The target is a type VI secretion-associated protein from Pseudomonadota: MSCGLFGKLPAKRDFIALNAPAAFLKVYEAWLQGGLTASRLALAGRWQEAFLNAPIWRFWIGQGLCGQAVAGAFMPSVDGVGRYFPLTVFALAQPGGAIPHPELDPQDAWYAGIEDFLLQALDPGASFEAVSEQLARLSAPNDALLAPPPQDMVRLSDGTIVTALDAAGFPARLAALRVEDHARAYAHSTCFWTVGGENFEPLALVGHGLPDPYLFAGLLTGHFDAFLEPGRAVS

The starting binder is a nanobody: EVQLVESGGGLVQAGGSLRLFCAASGFTVSDYIMAWLRQAPGKRREWVALIFLEGNTDYADSVKDRFTISRDNAKNTVSLQMNSLKPEDTAIYFCARVLFGRGPLWGQGTQVTVSS

Folding the sequences together gives this model.
Amino acid sequence: MSCGLFGKLPAKRDFIALNAPAAFLKVYEAWLQGGLTASRLALAGRWQEAFLNAPIWRFWIGQGLCGQAVAGAFMPSVDGVGRYFPLTVFALAQPGGAIPHPELDPQDAWYAGIEDFLLQALDPGASFEAVSEQLARLSAPNDALLAPPPQDMVRLSDGTIVTALDAAGFPARLAALRVEDHARAYAHSTCFWTVGGENFEPLALVGHGLPDPYLFAGLLTGHFDAFLEPGRAVS
Amino acid sequence: EVQLVESGGGLVQAGGSLRLFCAASGFTVSDYIMAWLRQAPGKRREWVALIFLEGNTDYADSVKDRFTISRDNAKNTVSLQMNSLKPEDTAIYFCARVLFGRGPLWGQGTQVTVSS
């Protein structure tokens, strides 16, 4: 498993796509383009300031959305002629494999490593060739915590799971089932989160599907108040 | 150490011109995307102009066709030529080095005041 790279670099005038399968890009690029378009409408004259100040966002995408589970990070970037577009580094689960959901394995060292890669890719003097070599040296996310099912759990032919309860009770058992069948449980789930920056608070988005493109303005600003239900007070 | 020092601010009448200068030390300006930002009293700091690695430029709509960003690689400086100044251009102007993912680094700023 190798990491892929998609987006724009200051050293290049065109889009970069390395180790980026077409099935993944069809979904992911469409989401990015839609999000950028919607955010430009929402933020208008404030868009460039928001984009320039946006943090790195980490993500996990369930296998049901792009054909494979995806883990990665993206940050604001620009090409050599000043066209704004994010730079994304990512890893795809191998066919038949999985990338553990962050609830099972947070992969903190891996995410920190790909964030460092993104920052270095935008350093002055970084050549495309050097970036490509650094990308090839990135490790894959760890999948060692994928556990076999416990012996007291049985999956019936219709997909129903039968399991005993013990003294810890149903909530603990329900949590264990999510862990053991996490690829199915999270197949259409996404997590986007940032450790923030000096002027950007740490935040997380957890949801069903890729975020609505109109939420992209919140990924740039850290503010989601405009998307609250009308009349609901927030404190 | 990385430093950005702005100069050239002052008082100017509406319709006049002013040129701001930004002296950079600790790094080479042509290696980075460089910018000018401004902050008017009681308002948020806003982006004004950018110059990219290949020399292409981008401007806020409010200053387009009136302001010109440029750089002098030999002196390691960035400048902002401001023409047709309006009272709403009154602000502290900051030179910045753009750092995606971390936010820009900027200097102490220089005051520009445009009288009516």

Residues are numbered sequentially along each chain, with no antibody numbering scheme. The starting design covers the target's helical Gln48, Leu52, Leu119 and Leu122, strand residues Pro76 to Val78 and Gly82 to Tyr84, and loop residue Pro124. Every structure and binding effect here comes from computation, and none is an experimental finding. Each trial mutates the binder and is compared with the incumbent, the best design so far.

## Trial 1: Positions 56 and 100

In CDR2, Asn56 rests against target Val81, while Phe100 in CDR3 contacts target Leu52, Pro76, Ser77, Val78 and Leu122. What does Asn56Ser + Phe100Ile do?

Result: The pair is predicted to be tolerated, with no clear gain, so the starting design stays. Ser56 keeps the Val81 contact and adds a hydrogen bond to its backbone, while Ile100 loses only Val78. A gain and a loss may cancel, or both may be minor.

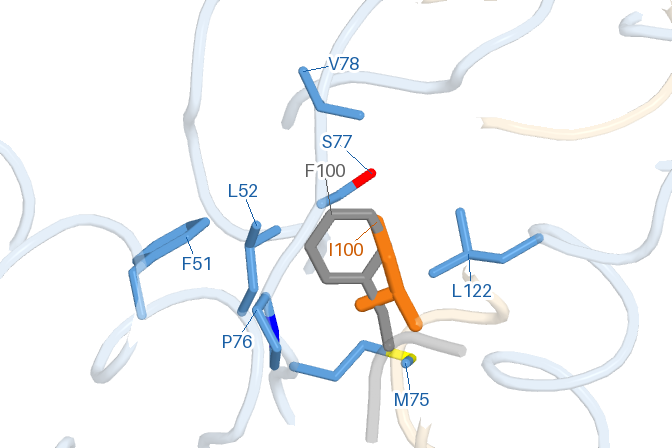
Phe100Ile beside target Leu52, Pro76, Val78 and Leu122, with the old side chain gray, the new one orange and target residues blue. Here and below, any dashes link polar atoms that lie close in one sampled model; a bond that most other predictions lack is treated as absent in the text.

## Trial 2: Position 53

Leu53 in CDR2 touches target Pro10. How does Leu53Ile compare?

Result: This mutation is predicted to be tolerated, and the incumbent stands. Ile53 still meets Pro10, and binder Glu54 picks up target Val81. Either hydrophobic shape seems to serve.

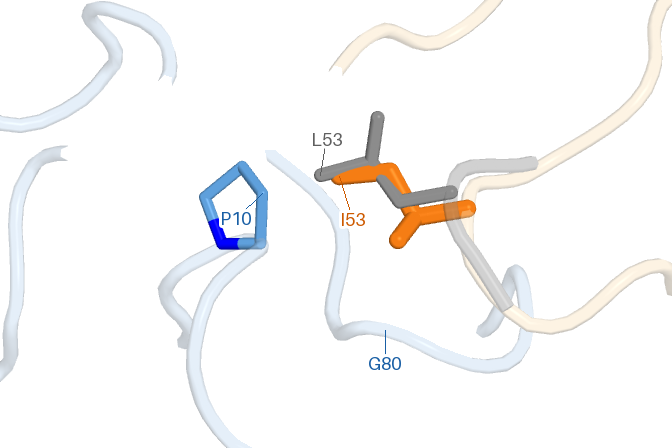
Leu53Ile near target Pro10 and Gly80.

## Trial 3: Positions 50 and 52

In CDR2, Leu50 lies against target Leu52, and Phe52 against target Val78 and Gly82. What follows from Leu50Ile + Phe52Arg?

Result: The combination is predicted to be advantageous and becomes the incumbent. Ile50 contacts target Gln48. Arg52 lies against target Tyr84 and hydrogen-bonds to it and to the Gly82 backbone. Binder Val98 gains target Leu52, Phe100 gains target Tyr84, and Arg102 forms a backbone-to-backbone hydrogen bond with target Glu198.

In exchange, binder Leu53 leaves target Pro10, and Glu54 loses its salt bridge to target Arg13. Arginine offers hydrogen-bond donors that phenylalanine lacks, which may suit this strand, but neither mutation can take sole credit.

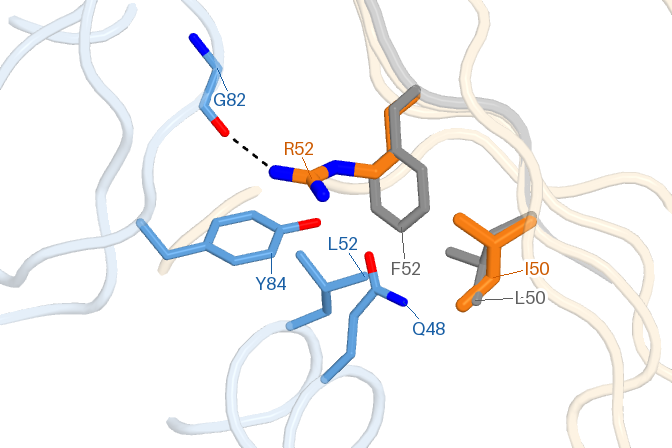
Leu50Ile + Phe52Arg among target Gln48, Leu52, Gly82 and Tyr84, with the old binder laid onto the new pose.

## Trial 4: Position 99

Leu99 in CDR3 has no consistent contact with the target. What comes of Leu99Ile?

Result: The mutation is predicted to be strongly advantageous and joins those of trial 3 in the incumbent. Ile99 makes no lasting contact either, but binder Pro104 now meets target Asn53, and Leu105 meets target Glu198. Isoleucine branches closer to the backbone and may steady a useful loop shape, although the contacts alone do not explain so large a gain.

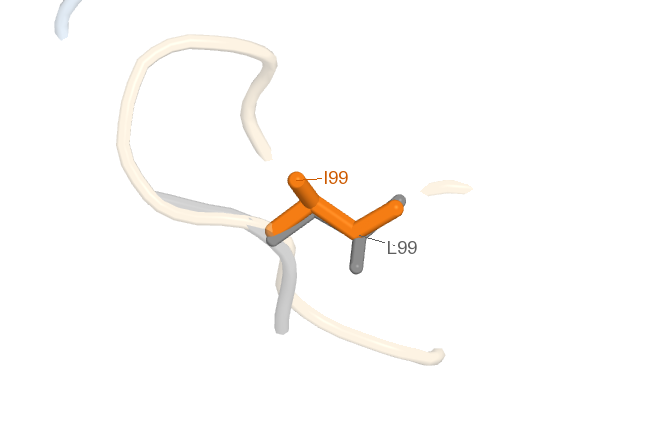
Leu99Ile, with no target residue close enough to be drawn.

## Trial 5: Positions 52 and 105

Arg52 hydrogen-bonds to the target's Gly82 backbone and leans on its Tyr84, while Leu105 in CDR3 touches target Glu198. How does Arg52Leu + Leu105Tyr fare?

Result: Together they are predicted to be severely damaging and are dropped. Leu52 of the binder touches only Gly82, and Tyr105 finds no stable partner. Binder Asp58 gains packing against target Gln48 as Ile50 loses it. Leucine's inability to replace the hydrogen bond may matter, but either mutation could be responsible.

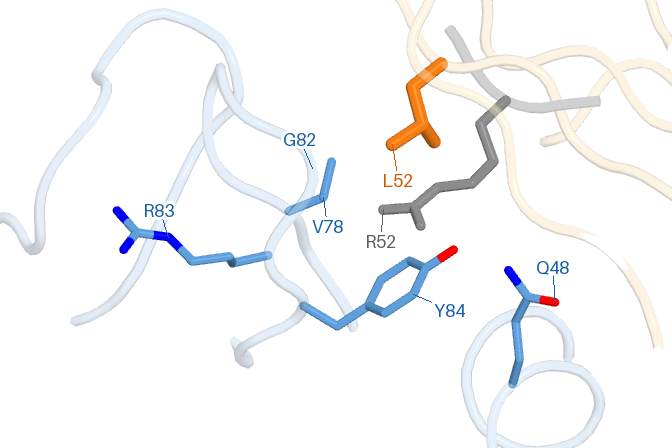
Arg52Leu near target Gly82, Arg83 and Tyr84.

## Trial 6: Position 33

Ile33 in CDR1 sits against target Leu52 and Tyr84. What is the effect of Ile33Val, which removes one carbon?

Result: Even this small trim is predicted to be highly damaging, so Ile33 stays. No reliable binding pose emerges. Valine may be too short to fill the space against those hydrophobic side chains.

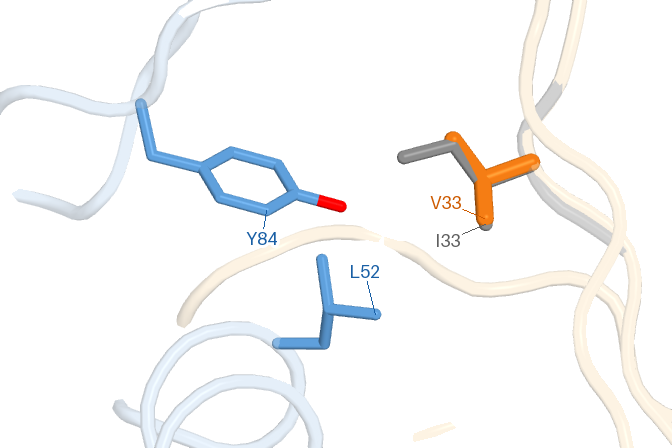
Ile33Val beside target Leu52 and Tyr84, with the variant laid onto the earlier design's pose.

## Trial 7: Positions 52 and 102

Arg52 engages target Gly82 and Tyr84. Arg102 in CDR3 rests on target Leu119 and shares a backbone hydrogen bond with target Glu198. What happens with Arg52Phe + Arg102Tyr?

Result: This pair is predicted to be severely damaging and is discarded. The pose shifts: Phe52 contacts target Val78, Val81 and Gly82, while Tyr102 keeps only Leu119. The original contacts with target Pro10 and Arg13 return, but binder Asp31, Ile33 and Ile50 lose target Pro124, Leu52 and Gln48, respectively. The hydrogen bonds lost at both mutated positions may have helped to orient the binder.

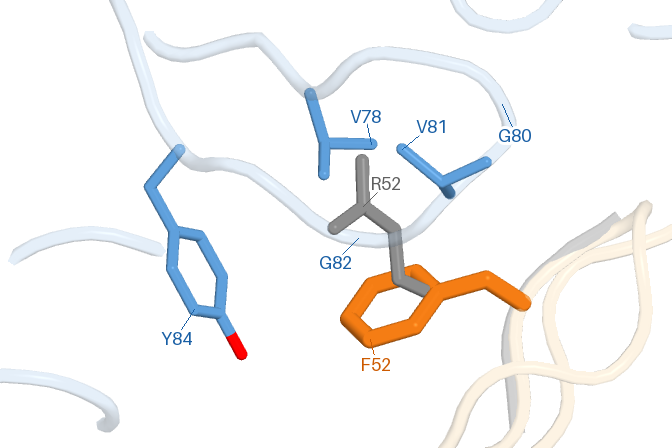
Arg52Phe near target Val78, Val81, Gly82 and Tyr84, with the old binder laid onto the new pose.

## Trial 8: Positions 58 and 101

Asp58 in CDR2 hydrogen-bonds to target Gln48. Gly101 in CDR3 just grazes target Ala54, Pro55, Ile56, Met75 and Pro76. Where does Asp58Gln + Gly101Val lead?

Result: The change is predicted to be highly damaging and is not kept. The variant has no dependable pose. Valine may crowd a space that suits glycine, or glutamine may disturb the Gln48 bond; this trial cannot separate the two.

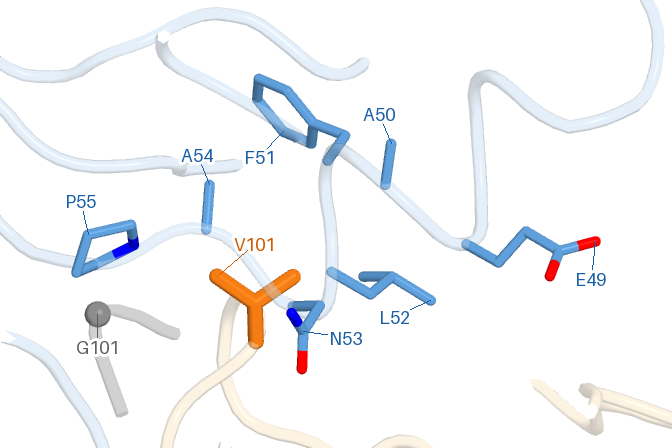
Gly101Val near target Leu52, Ala54 and Pro55, with the variant laid onto the earlier design's pose.

## Trial 9: Position 50

Ile50 nestles against target Gln48 and Leu52. What would Ile50Arg do?

Result: Arginine here is predicted to be severely damaging, and Ile50 remains. No convincing complex forms. A long, charged side chain probably fits poorly in a spot that has accommodated leucine and isoleucine.

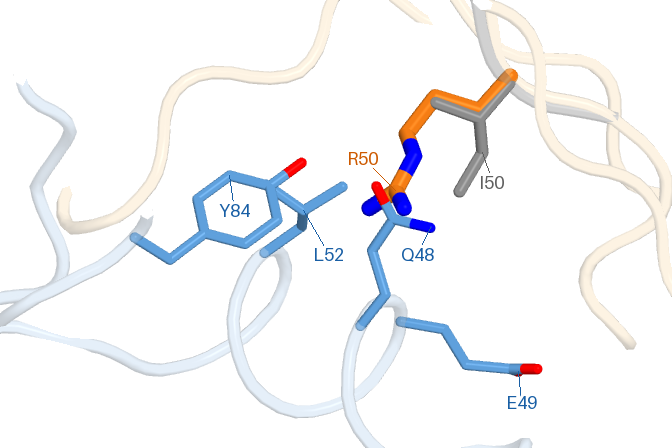
Ile50Arg among target Gln48, Glu49, Leu52 and Tyr84, with the variant laid onto the earlier design's pose.

## Trial 10: Positions 100 and 104

Phe100 contacts target Leu52, Pro76, Ser77, Val78, Tyr84 and Leu122. Pro104 in CDR3 touches target Asn53 and makes a backbone hydrogen bond to target Asn199. How does Phe100Leu + Pro104Leu compare?

Result: The pair is predicted to be highly damaging, so the incumbent holds. Leu100 misses Val78 and Tyr84, although Leu104 keeps proline's contacts and adds target Leu52 and a backbone hydrogen bond to Asn53. The pose moves, taking binder Asp31 and Tyr32 off target Pro124, and Ile33 off target Leu52.

Losing the aromatic ring or proline's rigidity could be the cause. Ile100 is tolerated in trial 1, in a different background, so the ring alone cannot safely be blamed.

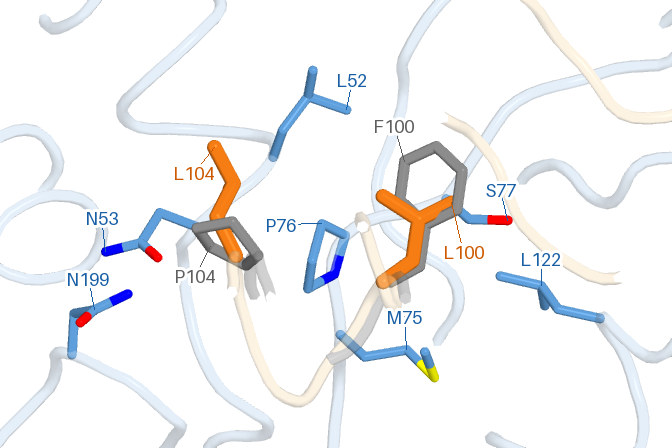
Phe100Leu + Pro104Leu near target Leu52, Asn53, Pro76, Leu122 and Asn199.

## Trial 11: Position 102

Arg102 lies on target Leu119, its backbone bonded to that of target Glu198. What does Arg102Phe do on its own?

Result: It is predicted to be severely damaging and is set aside. Phe102 retains Leu119, but the pose shifts, and both the Glu198 bond and binder Asp58's bond to target Gln48 disappear. Tyrosine also loses the Glu198 bond in trial 7, suggesting that a rigid ring positions this backbone less well than flexible arginine.

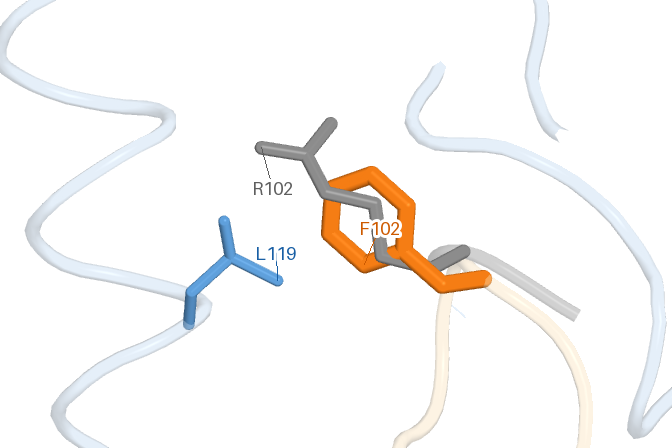
Arg102Phe beside target Leu119.

## Trial 12: Position 100

Phe100 occupies the largely hydrophobic patch around target Leu52, Pro76, Val78, Tyr84 and Leu122. How does Phe100Asn fare there?

Result: Asparagine is predicted to be highly damaging, so Phe100 stays. No trustworthy pose is found. A small polar amide probably cannot cover this patch as phenylalanine, or even isoleucine, does.

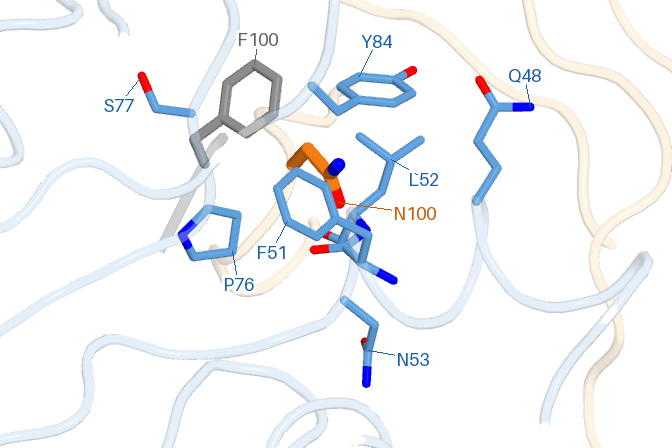
Phe100Asn near target Leu52, Pro76, Ser77 and Tyr84, with the variant laid onto the earlier design's pose.

## Trial 13: Position 31

Asp31 in CDR1 touches target Pro124. What comes of lengthening it with Asp31Glu?

Result: The substitution is predicted to be tolerated, without displacing the incumbent. Glu31 keeps the same charge and the same contact, which apparently does not demand an exact length.

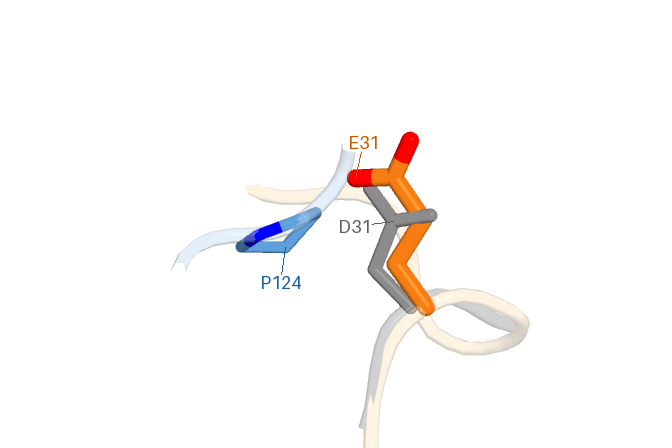
Asp31Glu beside target Pro124.

## Trial 14: Position 103

Gly103 in CDR3 only brushes target Leu52 and Asn53. What follows from Gly103Ile?

Result: This mutation is predicted to be severely damaging, and the glycine is retained. The model yields no credible pose. Isoleucine may crowd the target or forbid a backbone conformation that glycine allows.

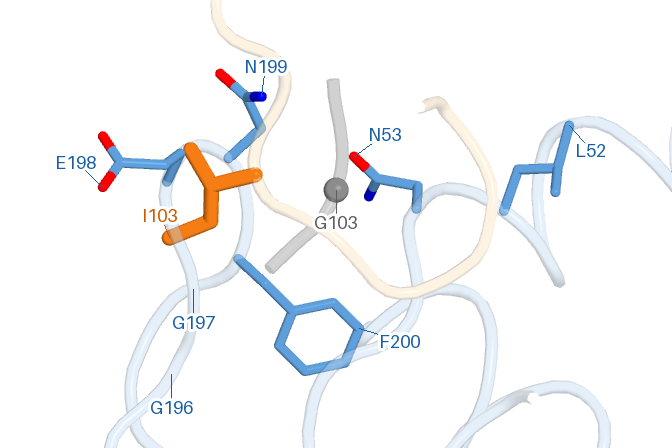
Gly103Ile near target Leu52, Asn53, Glu198 and Asn199, with the variant laid onto the earlier design's pose.

## The final design

The best design comes from trial 4 and carries Leu50Ile + Phe52Arg + Leu99Ile. It is predicted to be strongly advantageous over the start, with a confidently modelled interface.

Its sequence is: EVQLVESGGGLVQAGGSLRLFCAASGFTVSDYIMAWLRQAPGKRREWVAIIRLEGNTDYADSVKDRFTISRDNAKNTVSLQMNSLKPEDTAIYFCARVIFGRGPLWGQGTQVTVSS

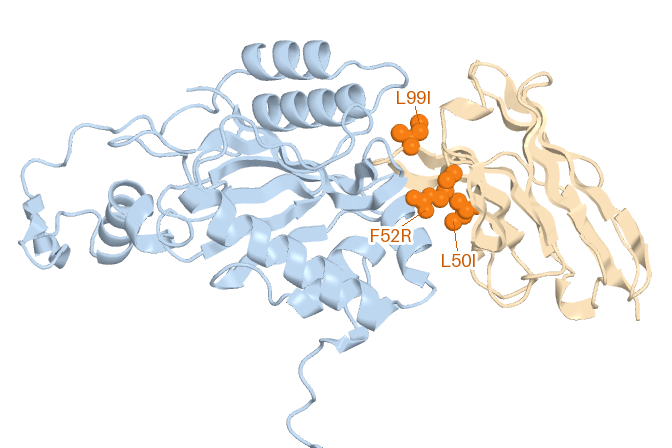
The final complex, with the target pale blue, the binder pale orange and the side chains that differ from the start as orange spheres.

## What this target wants

The predictions favor hydrophobic cover around target Leu52 and Tyr84. Binder Ile33 and Phe100 reach both, while Trp47, Ile50 and Val98 also surround Leu52. Shortening Ile33, putting arginine at 50 or putting asparagine at 100 is best avoided.

Around that core, they favor hydrogen bonds from binder Arg52 to the target's Gly82 backbone, from Asp58 to target Gln48, and from the backbone of Arg102 and Pro104 to target Glu198 and Asn199. Aromatic replacements at 102 fare poorly, while the evidence for Arg52, Asp58 and Pro104 comes only from paired mutations.

Within CDR3, the predictions favor isoleucine over leucine at 99, despite its lack of steady target contact, and glycine at 103 and possibly 101, where bulk appears unwelcome. Binder positions 31 and 53 accept the conservative swaps tried, with no predicted gain.